Fitting a nanobody to a MerR family transcriptional regulator

A mostly helical surface that mixes charged side chains with greasy ones poses a chemical problem: a binder has to cover the hydrocarbon without stranding polar groups away from water. Here that surface belongs to a MerR family transcriptional regulator from Spirochaetales, possibly just one domain of it, and the binder is a nanobody. Every structure and binding effect below, however plausible, is computed rather than measured.

Target sequence: MTYSIGEVEELTGIKAHVLRYWEEVVPGFSPQKDLGGRRTYTQREVEIIFRLKYLINEKKFTAEGAGQQILEESQALEENADLIRQIHEARSELADTYLKLKRLSQACGQSAHTDSSEPQQHSSDA

Starting nanobody: QVQLQESGGGLVQAGGSLRLSCAASGSISRVKLWGWYRQAPGKQREFVAISYEEIIKYAGSVKGRFTISRDNAKNTVYLQMNSLEPEDTAVYYCNVSVLYREYWGQGTQVTVSA

This is the structural model for those sequences.
């Protein structure tokens, strides 16, 4: 499902010239163009536009700052998914290897590897 | 992964009402972008309503008759459909976008008889 720029104006209330400006200044926001050179917007791009509208209009971000926030949110999700998978793998071995991990942790002192439990700071206001 | 479960469709007389529900489940963050779409036989799927934070928009053909609302605690969106017309007959789809990924429900049939 895709929308024309006019349909996106109607859905979001963001004027076409603003959408074109955001395309120029927001990293990672680059709608595809059809054979006639008209912009087409997917549901993912509609989500981005609503997020930009909120950050810029209500939270007073610059367009560039809002785009950076969206990029950081996207990256944080990938990190969380990967971390969750690592946790599940570790838990599946826990019954057999718990003492090994504890002994290895004690033998190495405090591990140089820290988990990523600290929230990614760049998306705290979202 | 997000799974969507739609309910509330059925057969109703013209002028009647139905309330559709869509519950999101799975290992997800809170859903912020909810949409309702519909597809009548032989037609393309069309926009019905969107909810994003405090922003709500409707297709012109349903404005004033349909109301989207949500319950964030239950991770559920609703579509209250009033003053139904035979032209509202379609499969209604719930759609969400979560963290820049799109998910669709399987659809629920709404049939409005004259």
């Amino acid at each position: 499902m895709t929308y024309s720029i006019g349909e996106v104006e109607e859905l979001t209330g963001i004027k076409a010239h603003v959408l074109r400006y955001w395309e120029e200044v927001v990293p990672g926001f680059s709608p595809q163009k059809d054979l006639g050179g008209r912009r087409t917007y997917t549901q993912r791009e509609v989500e981005i536009i609503f997020r930009l509208k909120y950050l810029i209009n209500e939270k007073k971000f610059t367009a560039e700052g809002a785009g950076q926030q969206i990029l950081e949110e996207s990256q944080a999700l990938e990190e969380n998914a990967d971390l969750i998978r690592q946790i599940h793998e570790a838990r599946s071995e826990l019954a057999d290897t718990y003492l090994k991990l504890k002994r290895l942790s004690q033998a190495c002192g405090q591990s140089a590897h820290t988990d990523s439990s600290e929230p990614q700071q760049h998306s705290s206001d979202a | 992964q997000v799974q969507l479960q739609e309910s509330g469709g059925g057969l109703v007389q013209a002028g009647g009402s139905l309330r559709l529900s869509c519950a999101a489940s799975g290992s997800i963050s809170r859903v912020k972008l909810w949409g309702w779409y519909r597809q009548a036989p032989g037609k393309q799927r069309e926009f019905v309503a969107i909810s994003y934070e405090e922003i709500i928009k409707y297709a012109g053909s349903v404005k004033g008759r349909f109301t989207i609302s949500r319950d964030n605690a239950k991770n559920t969106v609703y579509l209250q459909m009033n003053s139904l017309e035979p032209e509202d007959t379609a499969v209604y789809y719930c759609n969400v976008s979560v963290l820049y990924r799109e998910y669709w429900g399987q659809g629920t049939q709404v049939t409005v008889s004259a």

Residues are numbered sequentially along each chain, without an antibody numbering scheme. Each variant alters the binder and is compared with the working design, the best so far, which is initially the starting nanobody.

Would p.Lys32Met + p.Leu99Val be predicted to bind more weakly or more strongly? Lys32 in CDR1 has no steady target contact, while Leu99 in CDR3 rests on the target's Leu77 and hydrogen-bonds through its backbone to Glu47. Much more weakly, most likely, and no reliable pose emerges. Valine's shorter reach may cost the leucine contact, but either substitution could be responsible.

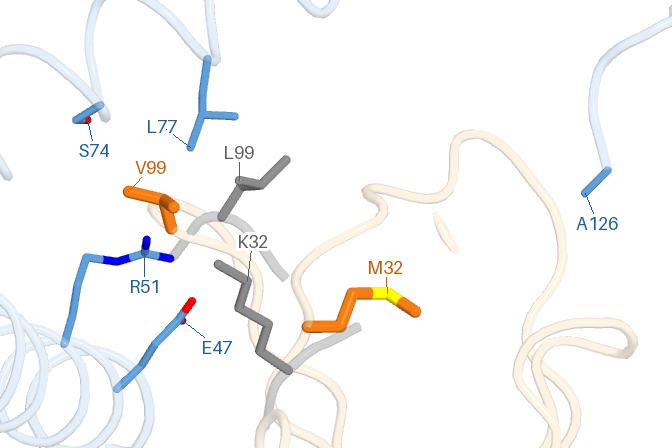
The p.Lys32Met + p.Leu99Val sites with the target's Glu47, Arg51 and Leu77, showing old side chains in gray, new ones in orange and target residues in blue. These views use one predicted model apiece and draw its polar contacts as dashes; the description keeps to bonds found in a majority of the models.

How does p.Ser27Gly, at a CDR1 residue with no lasting target contact, affect predicted affinity? There is no discernible effect. Glycine makes no contact either, so the serine hydroxyl seems dispensable. The working design stays unchanged.

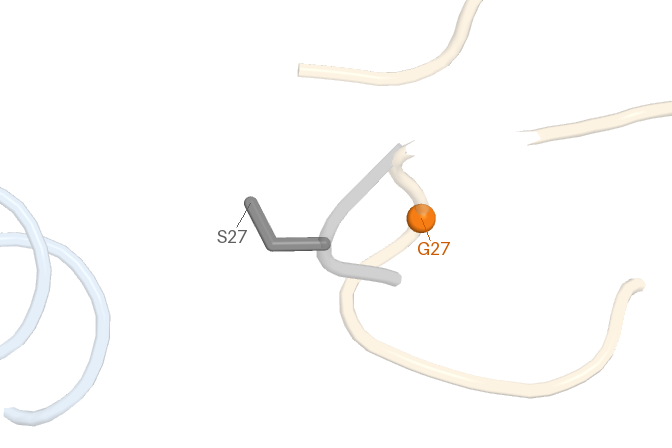
The p.Ser27Gly site, with no target residue near enough to draw.

Tyr52 in CDR2 lies against the target's Phe50. Is p.Tyr52Gln expected to hold on as well? No, far less well, and the model cannot place it with confidence. A flexible polar amide is probably a poor replacement for a broad ring against phenylalanine.

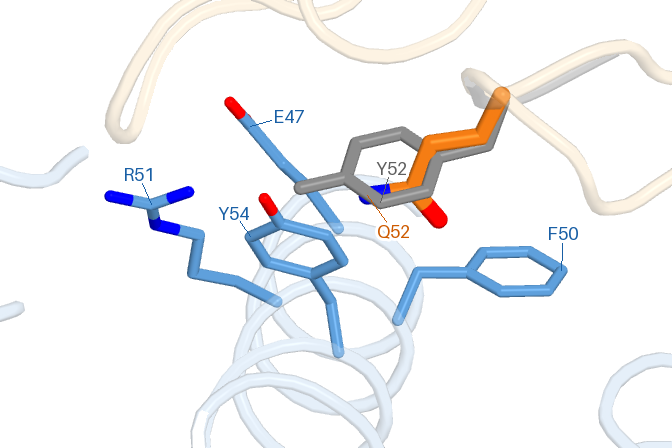
The p.Tyr52Gln site with the target's Glu47, Phe50 and Tyr54.

In CDR2, Ile55 touches the target's Phe50 and Lys57 touches its Leu11. Does p.Ile55Gln + p.Lys57Ile reduce predicted affinity? No, it seems steady, and neither substitution is kept. Gln55 only grazes the target's Lys53, while Ile57 maintains the Leu11 contact. Elsewhere, the binder's Arg101 reaches the target's Glu78 and its Ser97 stops packing on Glu47. Small gains and losses may cancel.

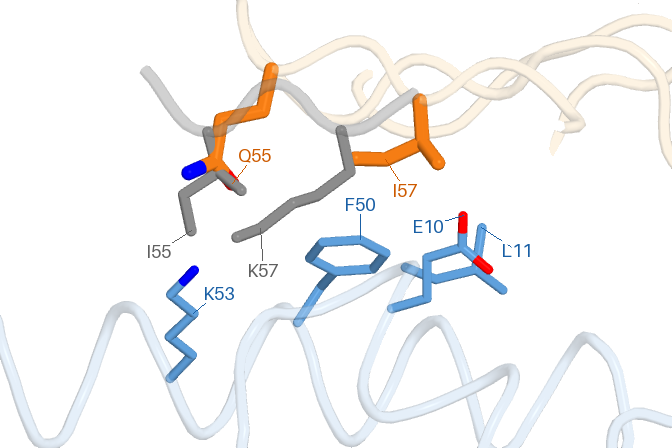
The p.Ile55Gln + p.Lys57Ile sites with the target's Leu11, Phe50 and Lys53.

Does p.Tyr52Leu, which changes the ring resting on the target's Phe50, hurt or help modelled binding? It hurts greatly, leaving no trustworthy pose. Since leucine fares as poorly as glutamine, greasiness alone seems insufficient, and the ring's size or flatness may matter.

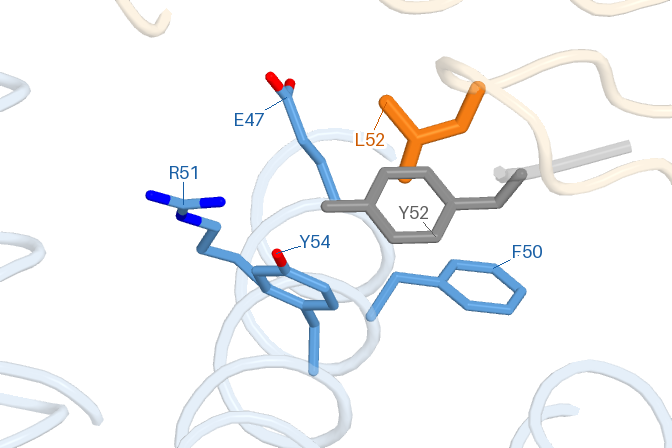
The p.Tyr52Leu site with the target's Glu47, Phe50 and Tyr54.

Lys57 touches the target's Leu11, and Asn95 in CDR3 brushes its Gln43. What would you anticipate from p.Lys57Leu + p.Asn95Gly? An improvement is predicted, and this becomes the working design. Leu57 spreads over the target's Glu7, Glu10 and Leu11, while Gly95 stays marginal. The binder's Phe47, Ile50 and Glu102 gain contacts with the target's Glu7, Tyr3 and Thr42 respectively, though its Leu33 leaves Phe50. Leucine plausibly suits the target's leucine and the carbon stems of its glutamates, but the two substitutions share the credit.

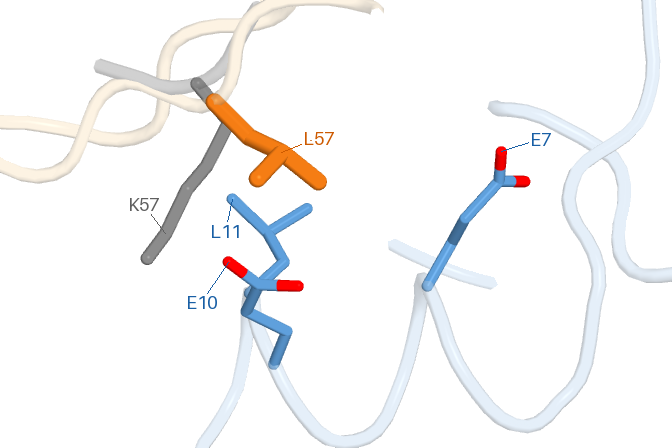
The p.Lys57Leu substitution with the target's Glu7, Glu10 and Leu11.

Leu33 in CDR1 now nestles against the target's Gln43, Val46 and Glu47. Would p.Leu33Lys give weaker or stronger modelled binding? Far weaker, most likely, with no convincing placement. Although a glutamate is nearby, burying a charge beside valine probably costs more than a salt bridge could repay.

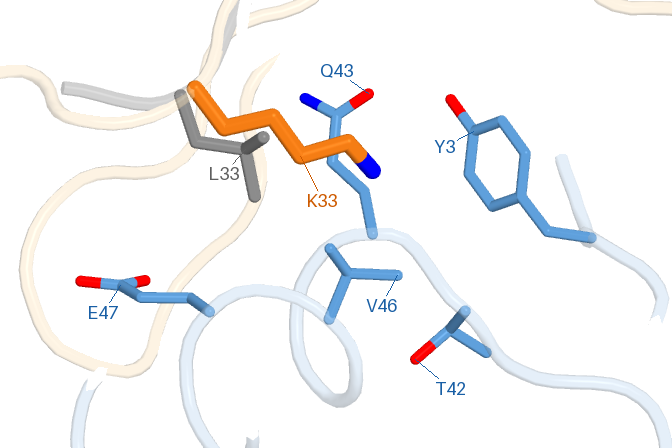
The p.Leu33Lys site with the target's Gln43, Val46 and Glu47.

Leu57 covers the target's Glu7, Glu10 and Leu11, and Ser97 in CDR3 sits against its Gln43 and Glu47, hydrogen-bonding to the latter. What does p.Leu57Arg + p.Ser97Gln do to computed affinity? It falls sharply, and the pose becomes uncertain. Arginine may sacrifice snug packing, or glutamine may crowd the serine's space; the pair cannot tell us which.

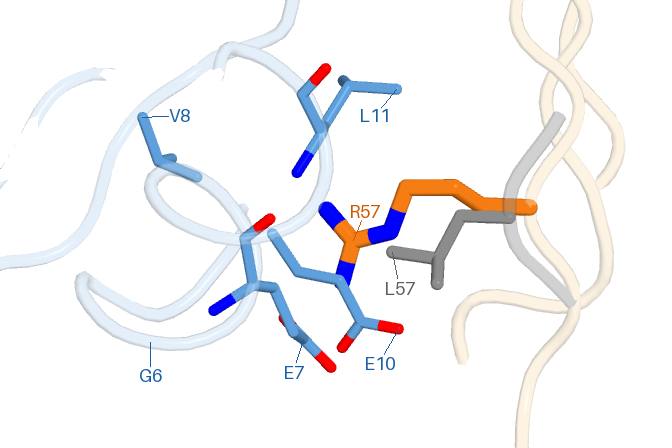
The p.Leu57Arg substitution with the target's Glu7, Glu10 and Leu11.

In CDR3, Tyr100 lies among the target's Arg44, Glu47, Ile48, Arg51, Ile70, Glu73 and Ser74, hydrogen-bonding to Glu73 and, through its backbone, to Arg44 and Glu47. The binder's Arg101 forms a salt bridge with the target's Glu78. Is p.Tyr100Thr + p.Arg101Leu predicted to hold on as well? No, much less well, and no dependable complex appears. Threonine cannot fill the ring's space and leucine cannot pair with a charge, so either loss could explain it.

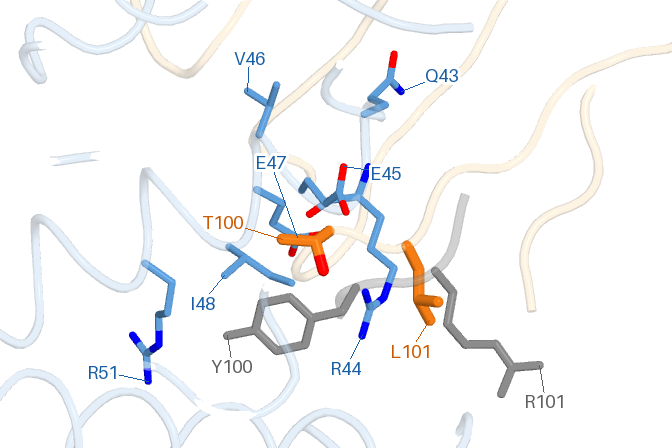
The p.Tyr100Thr + p.Arg101Leu sites with the target's Arg44, Glu47, Ile48 and Arg51.

Ser97 and Leu99 both hydrogen-bond to the target's Glu47, the leucine through its backbone while it also touches the target's Ala81. Does p.Ser97Tyr + p.Leu99Tyr reduce predicted affinity? Yes, it seems to drop steeply, and the binder finds no settled position. One or both rings may be too bulky for this closely fitted loop.

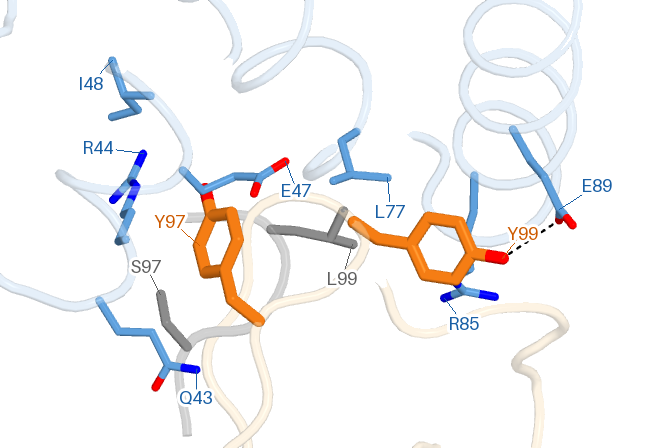
The p.Ser97Tyr + p.Leu99Tyr sites with the target's Gln43, Glu47 and Leu77.

Does p.Leu57Asn, replacing the side chain that spans the target's Glu7, Glu10 and Leu11, hurt or help predicted binding? It hurts. Asn57 touches Leu11 and hydrogen-bonds to its backbone, but loses both glutamates. The pose shifts: the binder's Leu33 and Phe47 meet the target's Phe50 and Leu11 respectively, and its Ile50 leaves Tyr3. The new hydrogen bond apparently cannot replace leucine's wider packing.

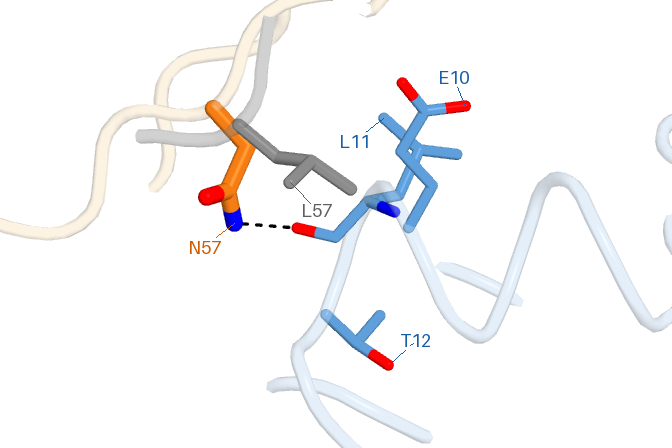
The p.Leu57Asn site with the target's Glu10, Leu11 and Thr12.

Ser97 bonds to the target's Glu47, and Tyr100 reaches past its Ile48 and Ile70 to Glu73. What would you expect of p.Ser97Leu + p.Tyr100Lys? A large decline is predicted, with no credible pose. Leucine lacks serine's hydroxyl, and lysine would bring a charge among isoleucines. Both are plausible causes, and neither is tested alone.

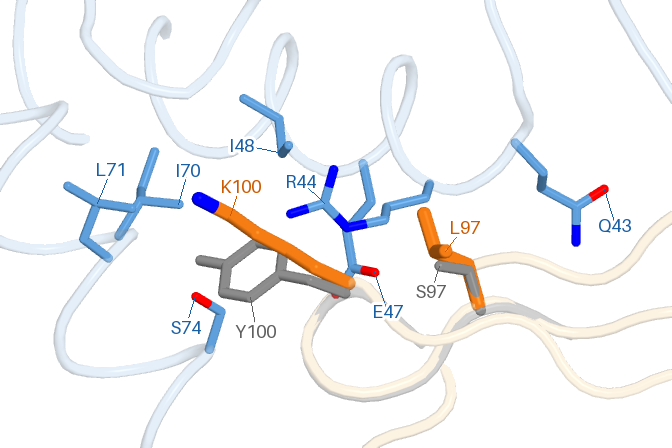
The p.Ser97Leu + p.Tyr100Lys sites with the target's Glu47, Ile48 and Ile70.

Would p.Arg101Tyr, at the residue paired with the target's Glu78, be expected to bind more weakly or more strongly? Much more weakly, most likely; its placement is unresolved. This substitution stands alone, which suggests that arginine matters in its own right, probably because a neutral ring cannot make the salt bridge.

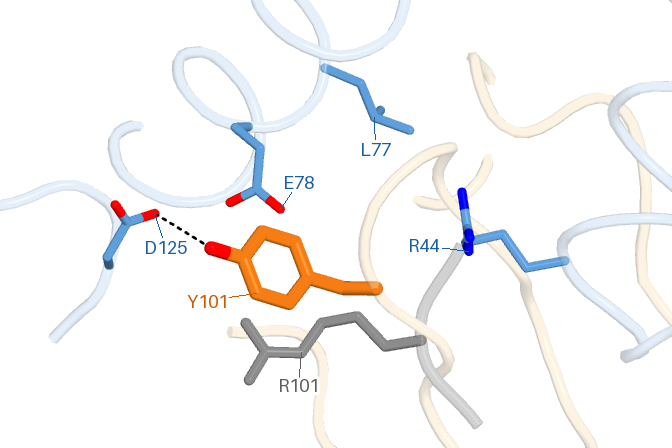
The p.Arg101Tyr site with the target's Arg44, Leu77 and Glu78.

How does p.Leu33Phe, in the space bounded by the target's Gln43, Val46 and Glu47, affect modelled affinity? It decreases greatly, and no firm pose is found. Phenylalanine is hydrophobic but larger and more rigid than leucine. Taken with the lysine result, this suggests that the position selects for shape as well as greasiness.

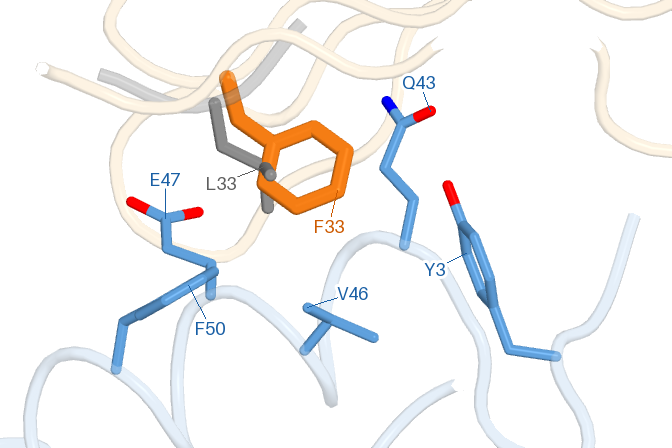
The p.Leu33Phe site with the target's Gln43, Val46, Glu47 and Phe50.

Neither Ser27 nor Gly35 in CDR1 makes a steady target contact. Is p.Ser27Gly + p.Gly35Ser predicted to hold on as well? Yes, and far better, so both substitutions enter the working design. Ser35 hydrogen-bonds to the target's Gln43, while Gly27 remains out of contact. Because p.Ser27Gly alone was neutral in the starting design, Ser35 is the likelier cause, its small hydroxyl supplying a partner where glycine offered no side chain.

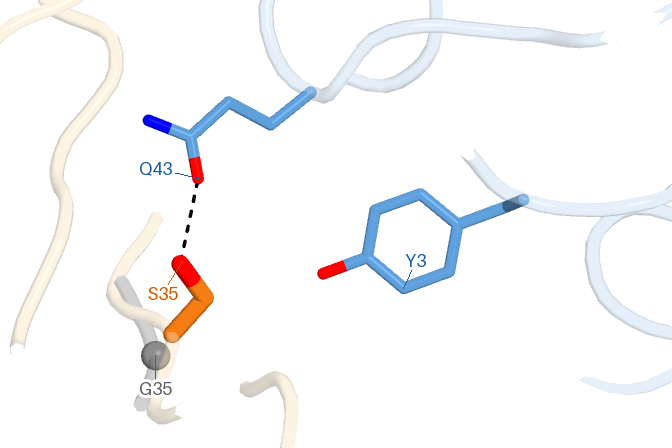
The p.Gly35Ser substitution with the target's Tyr3 and Gln43.

Ile55 now touches the target's Leu11 and Phe50. Does p.Ile55Tyr reduce computed affinity? No, it seems to increase, and the tyrosine joins the working design. Tyr55 gives up Leu11 but keeps Phe50 and hydrogen-bonds to the target's Lys53. It probably suits this spot by offering a ring to the phenylalanine and a hydroxyl to the lysine.

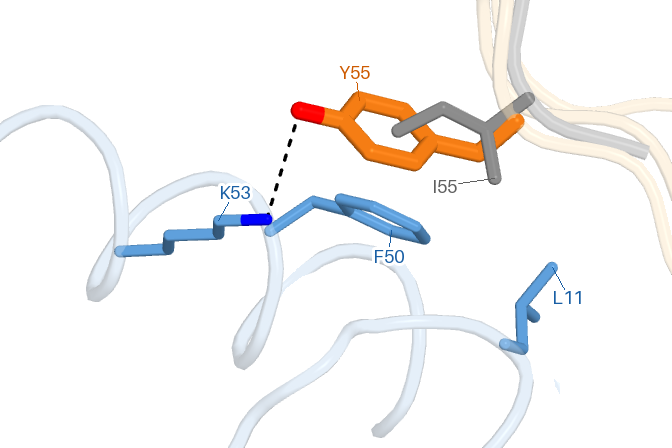
The p.Ile55Tyr site with the target's Leu11, Phe50 and Lys53.

Tyr52 still lies on the target's Phe50. Does p.Tyr52Thr hurt or help expected binding? It hurts badly. Thr52 still touches Phe50, but the pose shifts. The binder's Tyr55 trades its hydrogen bond to the target's Lys53 for simple packing, its Leu57 leaves the two glutamates and meets Phe50, and its Phe47 meets Leu11. The ring at 52 may therefore brace the surrounding interface in a way that glutamine, leucine and threonine cannot.

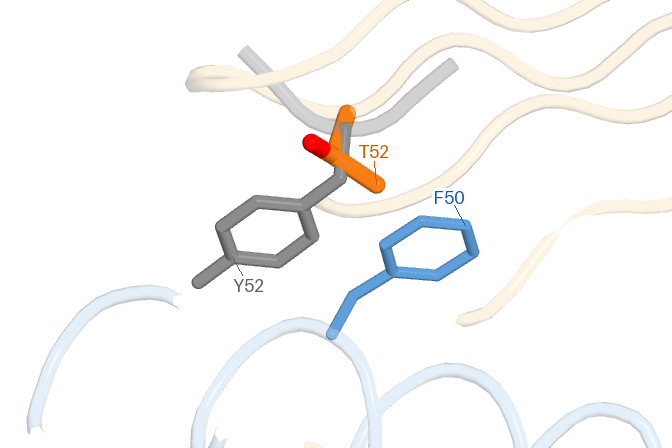
The p.Tyr52Thr site with the target's Phe50.

With Ser35 and Tyr55 in place, Leu33 still contacts the target's Gln43, Val46 and Glu47. What would you anticipate from p.Leu33Lys in this setting? A large predicted decline, again without a reliable pose. The gains elsewhere do not appear to offset a charge in this enclosed spot.

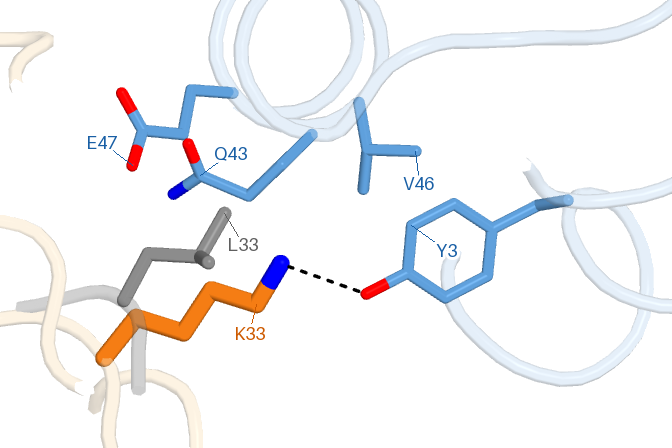
The p.Leu33Lys site with the target's Tyr3, Gln43, Val46 and Glu47.

The best design overall carries p.Ser27Gly + p.Gly35Ser + p.Ile55Tyr + p.Lys57Leu + p.Asn95Gly. It is predicted to bind far better than the starting nanobody, and its interface is modelled with confidence.

Final nanobody: QVQLQESGGGLVQAGGSLRLSCAASGGISRVKLWSWYRQAPGKQREFVAISYEEYILYAGSVKGRFTISRDNAKNTVYLQMNSLEPEDTAVYYCGVSVLYREYWGQGTQVTVSA

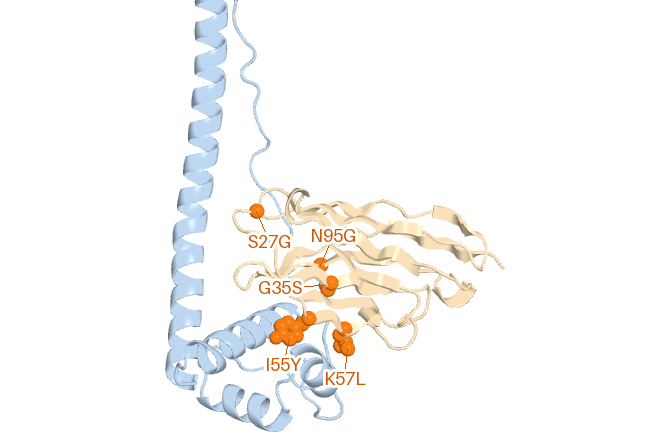
The whole final complex, with the target pale blue, the binder pale orange and side chains that differ from the start as orange spheres.

Around the target's Gln43 and Glu47, the predictions favor a close fit, with leucine at binder position 33 and small hydroxyls at 35 and 97. In CDR3 they favor keeping Leu99 against the target's Leu77, Tyr100 among its isoleucines and bonded to Glu73, and Arg101 paired with Glu78. The evidence for 97, 99 and 100 is less direct, since it comes only from paired substitutions.

In CDR2, the predictions favor tyrosines at 52 and 55 against the target's Phe50, the second also reaching Lys53, and leucine at 57 across the target's Glu7, Glu10 and Leu11. The binder's framework residues Tyr37, Arg45 and Phe47 help cover the target's N-terminal end, though none is varied here.

The predictions argue against a charge or a large ring at binder position 33, a smaller nonaromatic side chain at 52, asparagine at 57, loss of the charge at 101 and, more tentatively, extra bulk at 97. Glutamates nearby are not reason enough to add a positive charge: the favored side chains fit the local shape first and place polar groups where a partner is within reach.